Designing an antibody against a RelE/ParE family toxin

A binder at this site must suit a surface where acidic and basic side chains lie among aromatic and aliphatic ones, across strands, loops and helix. Covering nonpolar groups is generally favorable, but taking water away from a charge has a cost that new interactions must repay. The target is a type II toxin-antitoxin system RelE/ParE family toxin from Bacillota, and the binder is an antibody Fv.

Target sequence: MKSKSSKDARIQYNQILFYIDLLAKNGTNLPVNITKHLEEDIWELRPGNNRVFYFYYDESQYVLLHHFRKKSQKTPNREIARAKAERDDYIRQKEAEQ

Starting design: VH: EVQLVQSGAEVKKPGASVKVSCKASGYTFTGYAIYWVRQAPGQGLEWIGEIKPQNGETNFNEKFKSRATLTVDTSTSTAYLELSSLRSEDTAVYYCARGSYRSYWGQGTLVTVSS VL: DIQMTQSPSSLSASVGDRVTITCKASQNIYNDLAWFQQKPGKAPKGLIYSADLLQSGVPSRFSGSGSGTDFTLTISSLQPEDFATYYCQQYYSNEKTFGQGTKVEIK

Predicted complex (target, then binder):
């Protein structure tokens, strides 16, 4: 990811952290402008123009997958497909450790 | 413990409507989609549709789209399937299920359509 | 919609046998494939999702494989409690579809 100005990058980082904290405190009981259910068990946090993909693992924890800065209103299908692959890899790793 | 508890059996005449409820417990209701599936006697599983409780978005099997309505009441953690213009072919056990890597199913609701 | 075709429609096997059930999609569904087990008079139970990921609490004798259009459910050593009908389901498209089912009978 090529950085924007250091001030702009810090603002985006702080927005992402704030939304992660909201998720941790409230779960998915948040307005659609903050978090949205996409496909299967894949969700997105919506801090500004950034999107952070996540899923809820084992009824105990939210697992953050990746983020990107969206350039249009629609989340690209390739980003959703990447999130699904990352979830599957996380689950495989966790089940292998146990 | 995740549970999906469905309403009791129904007997209906052709042309009527039926509304089956599915009460969820043991998990965050808005966190997962609810699927509806039916099974006619001696037959396989047939997917009817799904609803996302967070925002009410639905997807349907085209066969049912004109006759099926899916709703949720998040205050009671309950999903509903309403099927209208019933025919004898609609006689089946109707299931709700929670969509996710951990699939949980209701006990089923028998709907019988006969004159 | 996407048609899912299972083979065989039924089979008989002995306790301890390796059992293989196949599922073919009418178009590429990548790995968006689940397997379900249903015993008579009971609701279905999820076994596998994403083609090869076991659901929690499912015995390790169950495994899934495949991608694209061709998928397999394997029971490595059949047990008496595995007598059931098995269904595959694609969830790649908005309109999900099930295969027609495979009945497994114990000899």
């Amino acid at each position: 990811m090529k950085s924007k100005s250091s001030k702009d990058a810090r603002i985006q980082y702080n927005q992402i952290l704030f939304y992660i904290d909201l998720l941790a405190k409230n779960g998915t009981n948040l307005p659609v402008n903050i978090t949205k259910h996409l496909e299967e068990d894949i969700w997105e946090l919506r801090p500004g123009n950034n999107r952070v993909f996540y899923f809820y693992y084992d009824e105990s924890q939210y697992v953050l997958l990746h983020h990107f800065r969206k350039k249009s209103q629609k989340t690209p299908n390739r980003e959703i497909a990447r999130a699904k692959a990352e979830r599957d890899d996380y689950i495989r790793q966790k089940e292998a450790e146990q | 413990e995740v549970q999906l508890v469905q309403s009791g059996a129904e007997v209906k005449k052709p042309g009527a409507s039926v509304k089956v409820s599915c009460k969820a417990s043991g998990y965050t209701f808005t966190g997962y989609a609810i699927y509806w599936v039916r099974q006619a006697p001696g037959q396989g599983l047939e997917w009817i549709g799904e609803i996302k409780p967070q925002n009410g978005e639905t997807n349907f099997n085209e066969k049912f789209k004109s006759r099926a309505t899916l709703t949720v009441d998040t205050s009671t953690s309950t999903a509903y399937l309403e099927l209208s213009s019933l025919r004898s072919e609609d006689t089946a056990v109707y299931y709700c299920a929670r969509g996710s890597y951990r699939s949980y199913w209701g006990q089923g609701t028998l709907v019988t359509v006969s004159s | 919609d996407i048609q899912m075709t299972q083979s065989p429609s039924s089979l008989s096997a002995s306790v301890g046998d390796r059992v293989t059930i196949t599922c073919k999609a009418s178009q590429n569904i990548y790995n968006d494939l689940a397997w379900f087990q249903q015993k008579p008079g009971k609701a279905p139970k999820g076994l596998i999702y994403s083609a090869d990921l076991l659901q929690s609490g499912v015995p390790s004798r169950f495994s899934g494989s495949g991608s694209g259009t061709d998928f397999t459910l394997t029971i490595s050593s059949l047990q008496p409690e595995d007598f059931a009908t098995y269904y595959c389901q694609q969830y790649y498209s908005n309109e999900k579809t099930f295969g027609q089912g495979t009945k497994v009978e114990i000899k």

All structures and outcomes here are computed predictions, unverified by measurement. HC and LC mark the antibody's heavy and light chains, and residues without a chain label belong to the target. Numbering is sequential along each chain. Each variant is made from, and compared with, the best design so far, called the baseline.

1. What would you expect HC G31N/K52I to do to the strength of binding, if anything? Probably nothing. In CDR-H1, HC N31 keeps the glycine's backbone hydrogen bond to W43, adds a bond to target T28 and rests against Y56. In CDR-H2, HC I52 still meets H37 but cannot make the lysine's bond to the L38 backbone. The antibody also shifts, and HC R102 loses its salt bridge with D58. Gains and losses may cancel, and the baseline stays.

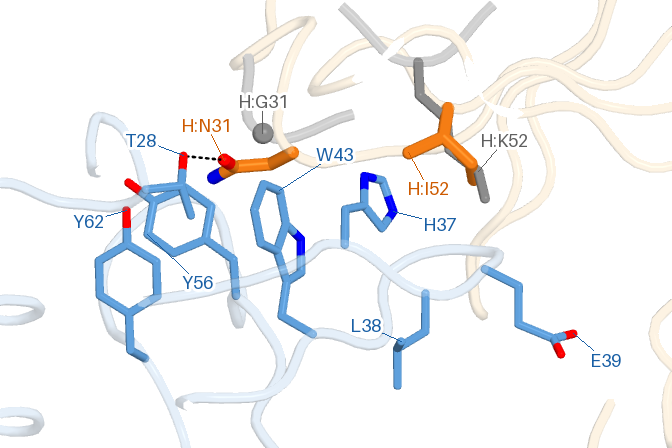
HC G31N/K52I, with old side chains in gray, new ones in orange and target residues, including T28, H37, L38 and W43, in blue. These views use one predicted model apiece and draw its polar contacts as dashes; only those that persist from model to model count as bonds in the text.

2. Does the HC T30G/G31N variant bind the target less well than the baseline? No, it is predicted to bind better. HC G30 gives up the threonine's hydrogen bond to target T28, but HC N31 supplies one, while contacting Y56 and retaining the backbone bond to W43. Nearby, HC T28 gains a backbone bond to E59. Glycine's flexibility may help the loop settle, though neither substitution is tested alone. Both are carried forward.

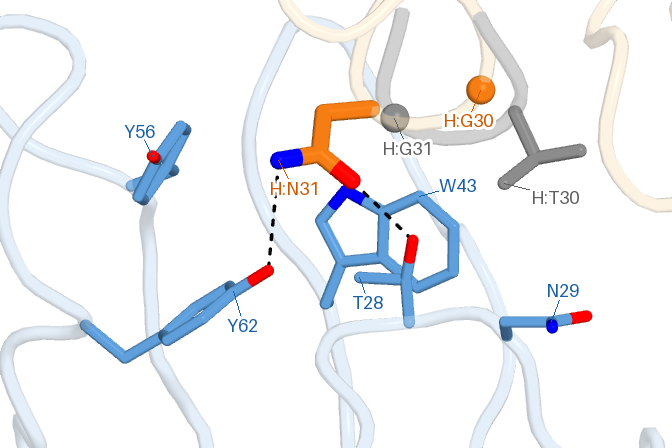
HC T30G/G31N with target T28, N29, W43, Y56 and Y62.

3. Is HC Q54F with LC L53Y a gain, a loss or neutral for binding? A large predicted loss. In the baseline, HC Q54 hydrogen-bonds to the strand backbone at T35 and H37 and lies against W43, while LC L53 in CDR-L2 touches helix residues D88 and R92. The variant cannot be placed reliably, so its contacts are unknown. Phenylalanine lacks glutamine's bonding groups, and either new ring could crowd the interface. Neither is kept.

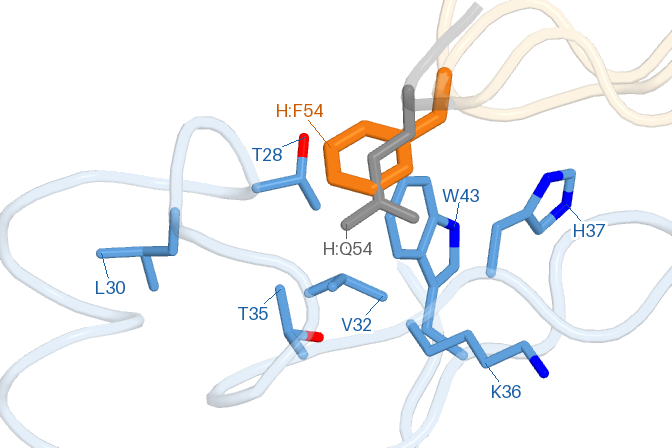
HC Q54F among target residues including T35, H37 and W43.

4. For HC S100G with LC D52T, in which direction does binding change, if at all? No change is predicted. HC S100 in CDR-H3 only grazes D41, and glycine likewise skims E40 and D41. LC T52 loses the aspartate's salt bridge with R92 and finds no lasting partner, while HC Y101 regains contact with Y57. The bridge seems dispensable, perhaps because water competes for both charges. The baseline stands.

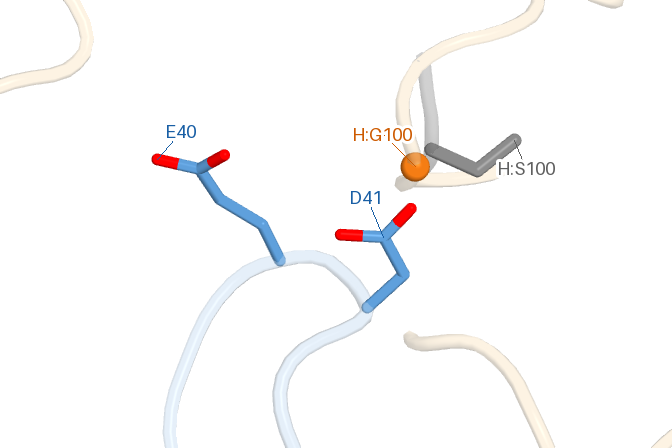
HC S100G beside target E40 and D41.

5. What would you expect HC Y32K with LC L53D to do to binding? Probably weaken it greatly. HC Y32 had leaned on D41 and hydrogen-bonded to E59, and LC L53 had covered D88 and R92. No dependable arrangement emerges for the variant. Lysine may be a poor substitute for the ring despite its acidic neighbors, and aspartate may be repelled by D88, but their effects cannot be separated. Both are dropped.

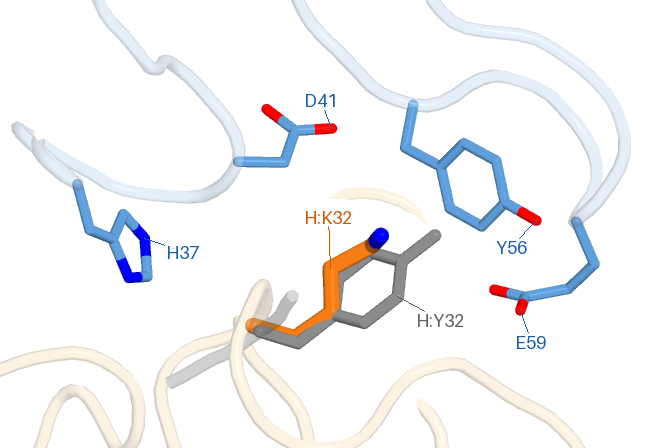
HC Y32K, laid onto the baseline's pose, with target H37, D41, Y56 and E59.

6. Does the HC A33P/N55M variant bind less well than the baseline? No, it is predicted to bind far better. Two glancing contacts become snug: HC P33 fits against E40, and HC M55 against V32, both in target loops. Proline may steady CDR-H1, while methionine gives CDR-H2 a longer, nonpolar side chain suited to valine. HC Y101 also picks up D41, though it leaves F55 and HC N31 leaves Y56. Both substitutions enter the baseline.

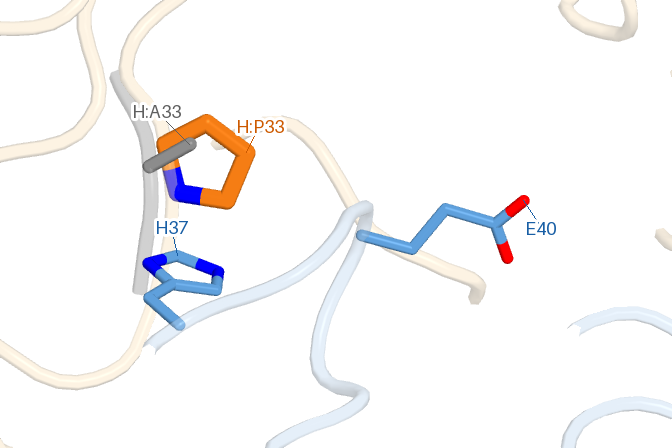
HC A33P next to target H37 and E40.

7. Would you label LC D52F/L53S a gain, a loss or neutral? A predicted loss. The two positions trade chemistry at R92: LC F52 replaces a salt bridge with packing, and LC S53 replaces leucine's packing against D88 and R92 with a hydrogen bond to R92. Farther off, HC M55 loses V32. Since variant 4 tolerates losing the bridge, the smaller serine or the bulky ring is a likelier cause. The baseline is unchanged.

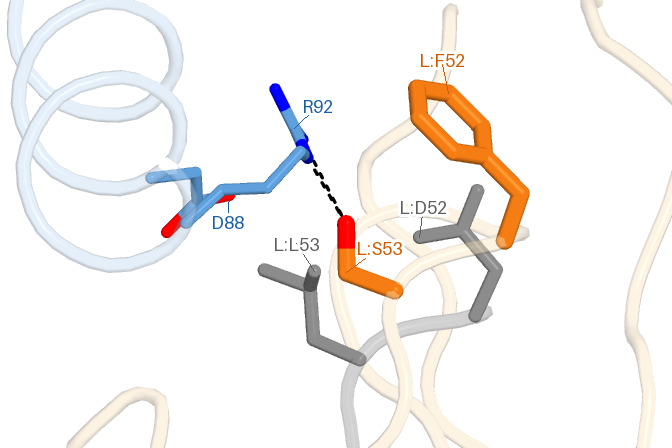
LC D52F/L53S with target D88 and R92.

8. Which way, if any, does binding move for HC P33A with LC D52T? Downward: predicted binding deteriorates. HC A33 still contacts E40 and even adds a backbone-to-backbone hydrogen bond there. LC T52 again forfeits the R92 bridge, and LC D32 loses its bridge with K84. Because LC D52T is tolerated in variant 4, suspicion falls on removing proline, whose rigidity may matter more than its contacts reveal. Neither substitution is retained.

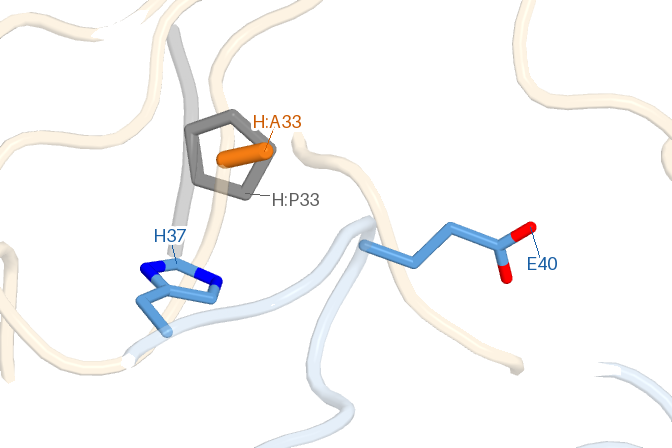
HC P33A next to target H37 and E40.

9. What, if anything, should HC K52L/Q54Y do to the strength of binding? Probably weaken it severely. The original lysine and glutamine bond to the target backbone at T35, H37 and L38, and also touch H37 and W43. The variant has no trustworthy modelled position. Leucine's side chain cannot hydrogen-bond, and tyrosine cannot reproduce an amide's geometry, so the hold on this strand is plausibly lost. The baseline remains.

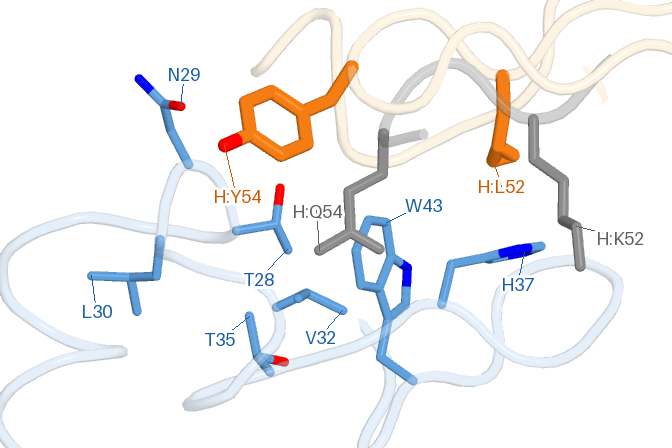
HC K52L/Q54Y among target residues including V32, T35, H37 and W43.

10. Does HC Y101R with LC Y91N bind less well than the baseline? Yes, less well in the prediction. HC R101 keeps the tyrosine's contact with I91 and forms a salt bridge with D41, but sits against the positively charged R87. In CDR-L3, LC N91 exchanges ring packing on E40 for a hydrogen bond, and adds a backbone bond to K84. HC R102 loses a bridge with E95. Repulsion and lost aromatic surface may outweigh the new polar contacts, and the pair is discarded.

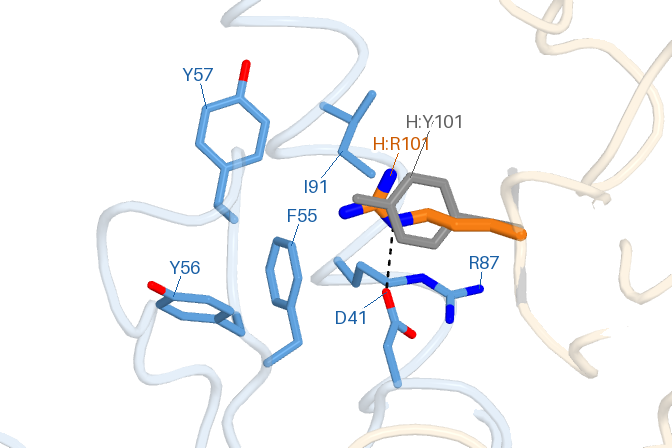
HC Y101R among target residues including D41, R87 and I91.

11. Is HC Y101F with LC L53I best labelled gain, loss or neutral? Neutral, as computed. HC F101 lies against E40, D41 and R87, where tyrosine met D41 and I91. LC I53 covers D88 and R92 as leucine did. The bridge from HC R102 to E95 disappears here too, so its loss alone is unlikely to explain variant 10. The tyrosine hydroxyl appears optional, but the baseline is kept.

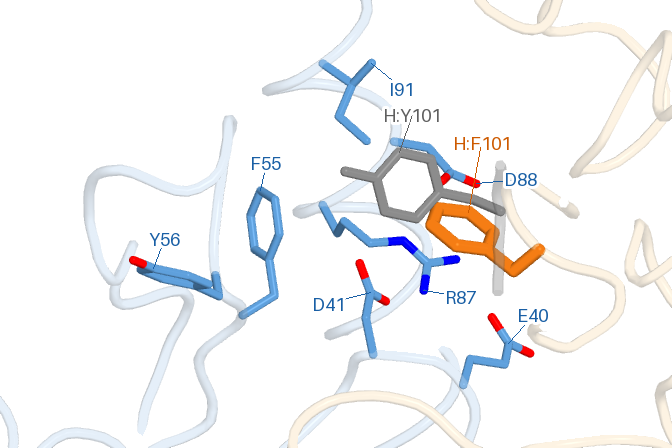
HC Y101F among target residues including E40, D41, R87 and I91.

12. For HC R102H with LC L54E, what is the direction of any change in binding? Sharply downward, by prediction. In the baseline HC R102 pairs with E95, which LC L54 only brushes. The variant's placement is too uncertain to read contacts from. Histidine is shorter and mostly uncharged, and glutamate adds negative charge near E95, so either could upset this acidic neighborhood. Neither goes forward.

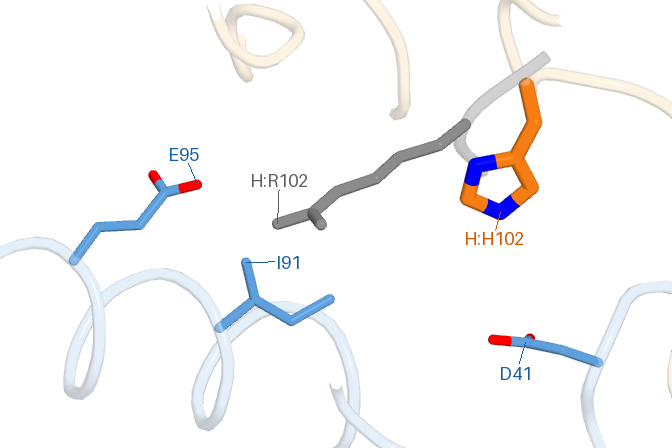
HC R102H, laid onto the baseline's pose, with target D41, I91 and E95.

13. What effect would you expect HC G30T/M55N to have on binding? Probably a marked weakening. Both positions return to their starting residues. HC T30, like glycine, makes only faint contact, while HC N55 gives up methionine's fit against V32 and merely skirts K36. New salt bridges, HC E57 to K36 and HC R98 to E59, do not compensate. Lost nonpolar packing is a plausible cause, though threonine may also constrain CDR-H1. The baseline holds.

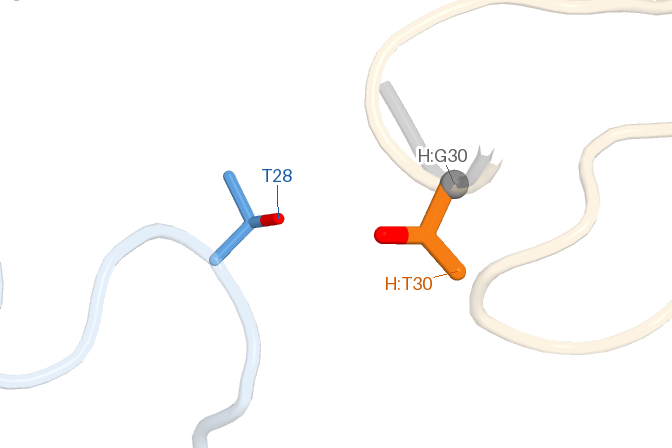
HC G30T beside target T28.

14. Does HC Q54V with LC D32Y bind less well than the baseline? Yes, it is predicted to bind far less well. Valine cannot replace the bonds from HC Q54 to the T35 and H37 backbone, and tyrosine in CDR-L1 removes the charge that pairs LC D32 with K84. No reliable complex is obtained. The resemblance to variants 3 and 9 points toward the missing glutamine, without isolating it. The pair is set aside.

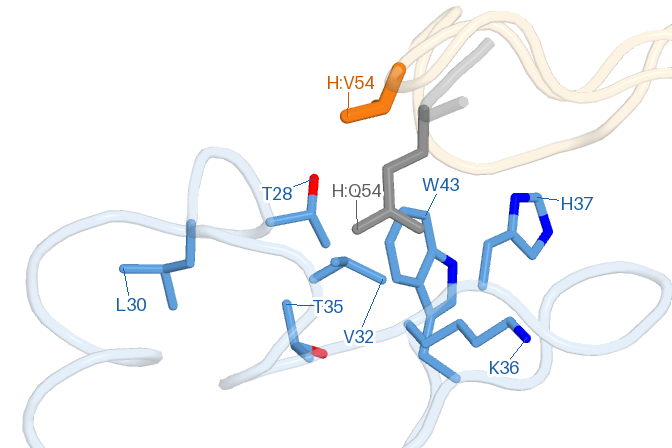
HC Q54V among target residues including T35, H37 and W43.

15. Does LC D32Y/Y91F count as a gain, a loss or neutral? A predicted gain. LC Y32 rests against K84 in place of the salt bridge, and the aspartate's negative charge no longer sits near E40. LC F91 preserves ring contact with E40, while framework residue LC Y49 gains a hydrogen bond to it and LC L53 reaches I91. Relief of repulsion may contribute, although credit belongs to the pair. The result also further implicates HC Q54V in variant 14. Both substitutions join the baseline.

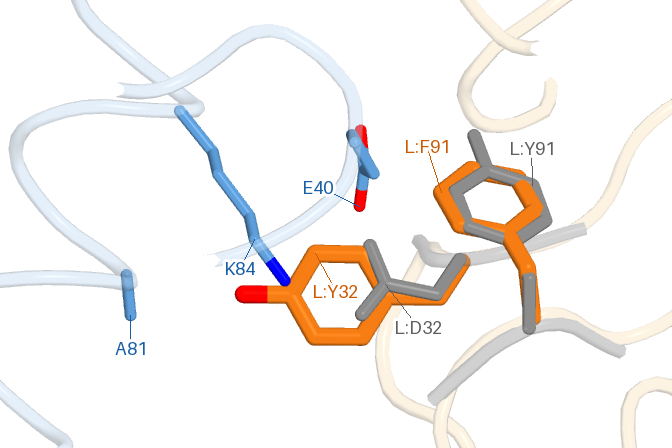
LC D32Y/Y91F with target E40, A81 and K84.

16. In which direction, if any, does HC S100T with LC Y30V move binding? In neither, according to the prediction. HC T100 keeps serine's contact with D41 and extends to E40, while LC position 30 has no persistent partner as either tyrosine or valine. Together with variant 4, this suggests that HC position 100 accepts several small residues. The baseline is retained.

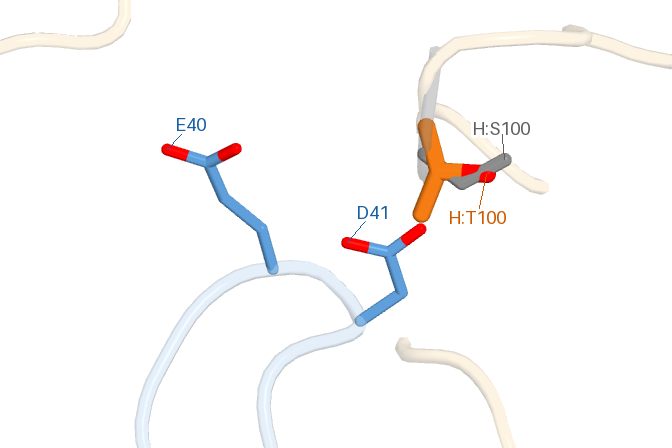
HC S100T beside target E40 and D41.

17. What would you expect HC M55S with LC L53I to do to binding? Probably weaken it. HC S55 loses V32 and makes no stable contact. LC I53 keeps D88 and R92 but misses I91, and hydrogen bonds from HC T28 to E59 and HC N31 to Y62 also vanish. Since LC L53I is tolerated in variant 11, methionine's removal is the likelier cause, consistent with variant 13. Neither substitution is adopted.

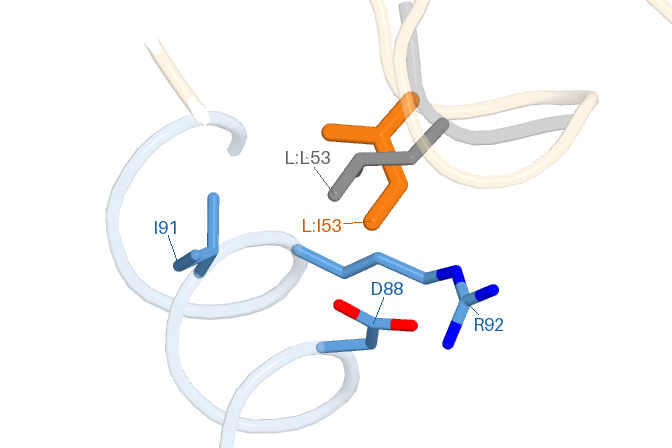
LC L53I with target D88, I91 and R92.

The best design overall is variant 15, which carries HC T30G/G31N/A33P/N55M and LC D32Y/Y91F. It is predicted to bind far better than the starting antibody, and its interface is modelled with confidence.

Final design: VH: EVQLVQSGAEVKKPGASVKVSCKASGYTFGNYPIYWVRQAPGQGLEWIGEIKPQMGETNFNEKFKSRATLTVDTSTSTAYLELSSLRSEDTAVYYCARGSYRSYWGQGTLVTVSS VL: DIQMTQSPSSLSASVGDRVTITCKASQNIYNYLAWFQQKPGKAPKGLIYSADLLQSGVPSRFSGSGSGTDFTLTISSLQPEDFATYYCQQFYSNEKTFGQGTKVEIK

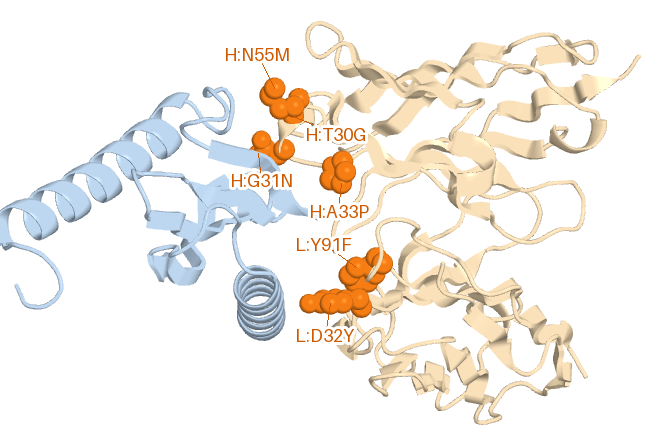
The final complex, with the target in pale blue, the antibody in pale orange and side chains that differ from the start as orange spheres.

Against this target, the predictions favor a CDR-H2 that combines hydrogen bonding with nonpolar reach: HC Q54 and HC K52 for the backbone at T35, H37 and L38, and HC M55 for V32. The evidence is weaker for the lysine, whose replacement is tolerated in variant 1. In CDR-H1 they favor HC G30 paired with HC N31, which bonds to target T28, W43 and Y62, followed by aromatic HC Y32 at D41 and E59 and rigid HC P33 against E40.

In CDR-H3, the favored pattern is a small residue at HC position 100, a ring at HC position 101, and HC R98 and HC R102 facing acidic residues, E59 and D58 in the final complex. The light chain fares best with uncharged packing against charged side chains: LC Y32 on K84, LC F91 on E40, and aliphatic LC L53 across D88, I91 and R92.

The predictions argue against aromatic or nonpolar replacements for HC Q54, short polar residues in place of HC M55 or LC L53, and new charges beside like charges, although each of these comes from paired substitutions. An added salt bridge or hydrogen bond is no assurance of better predicted binding here, since several variants gain one and still fall behind.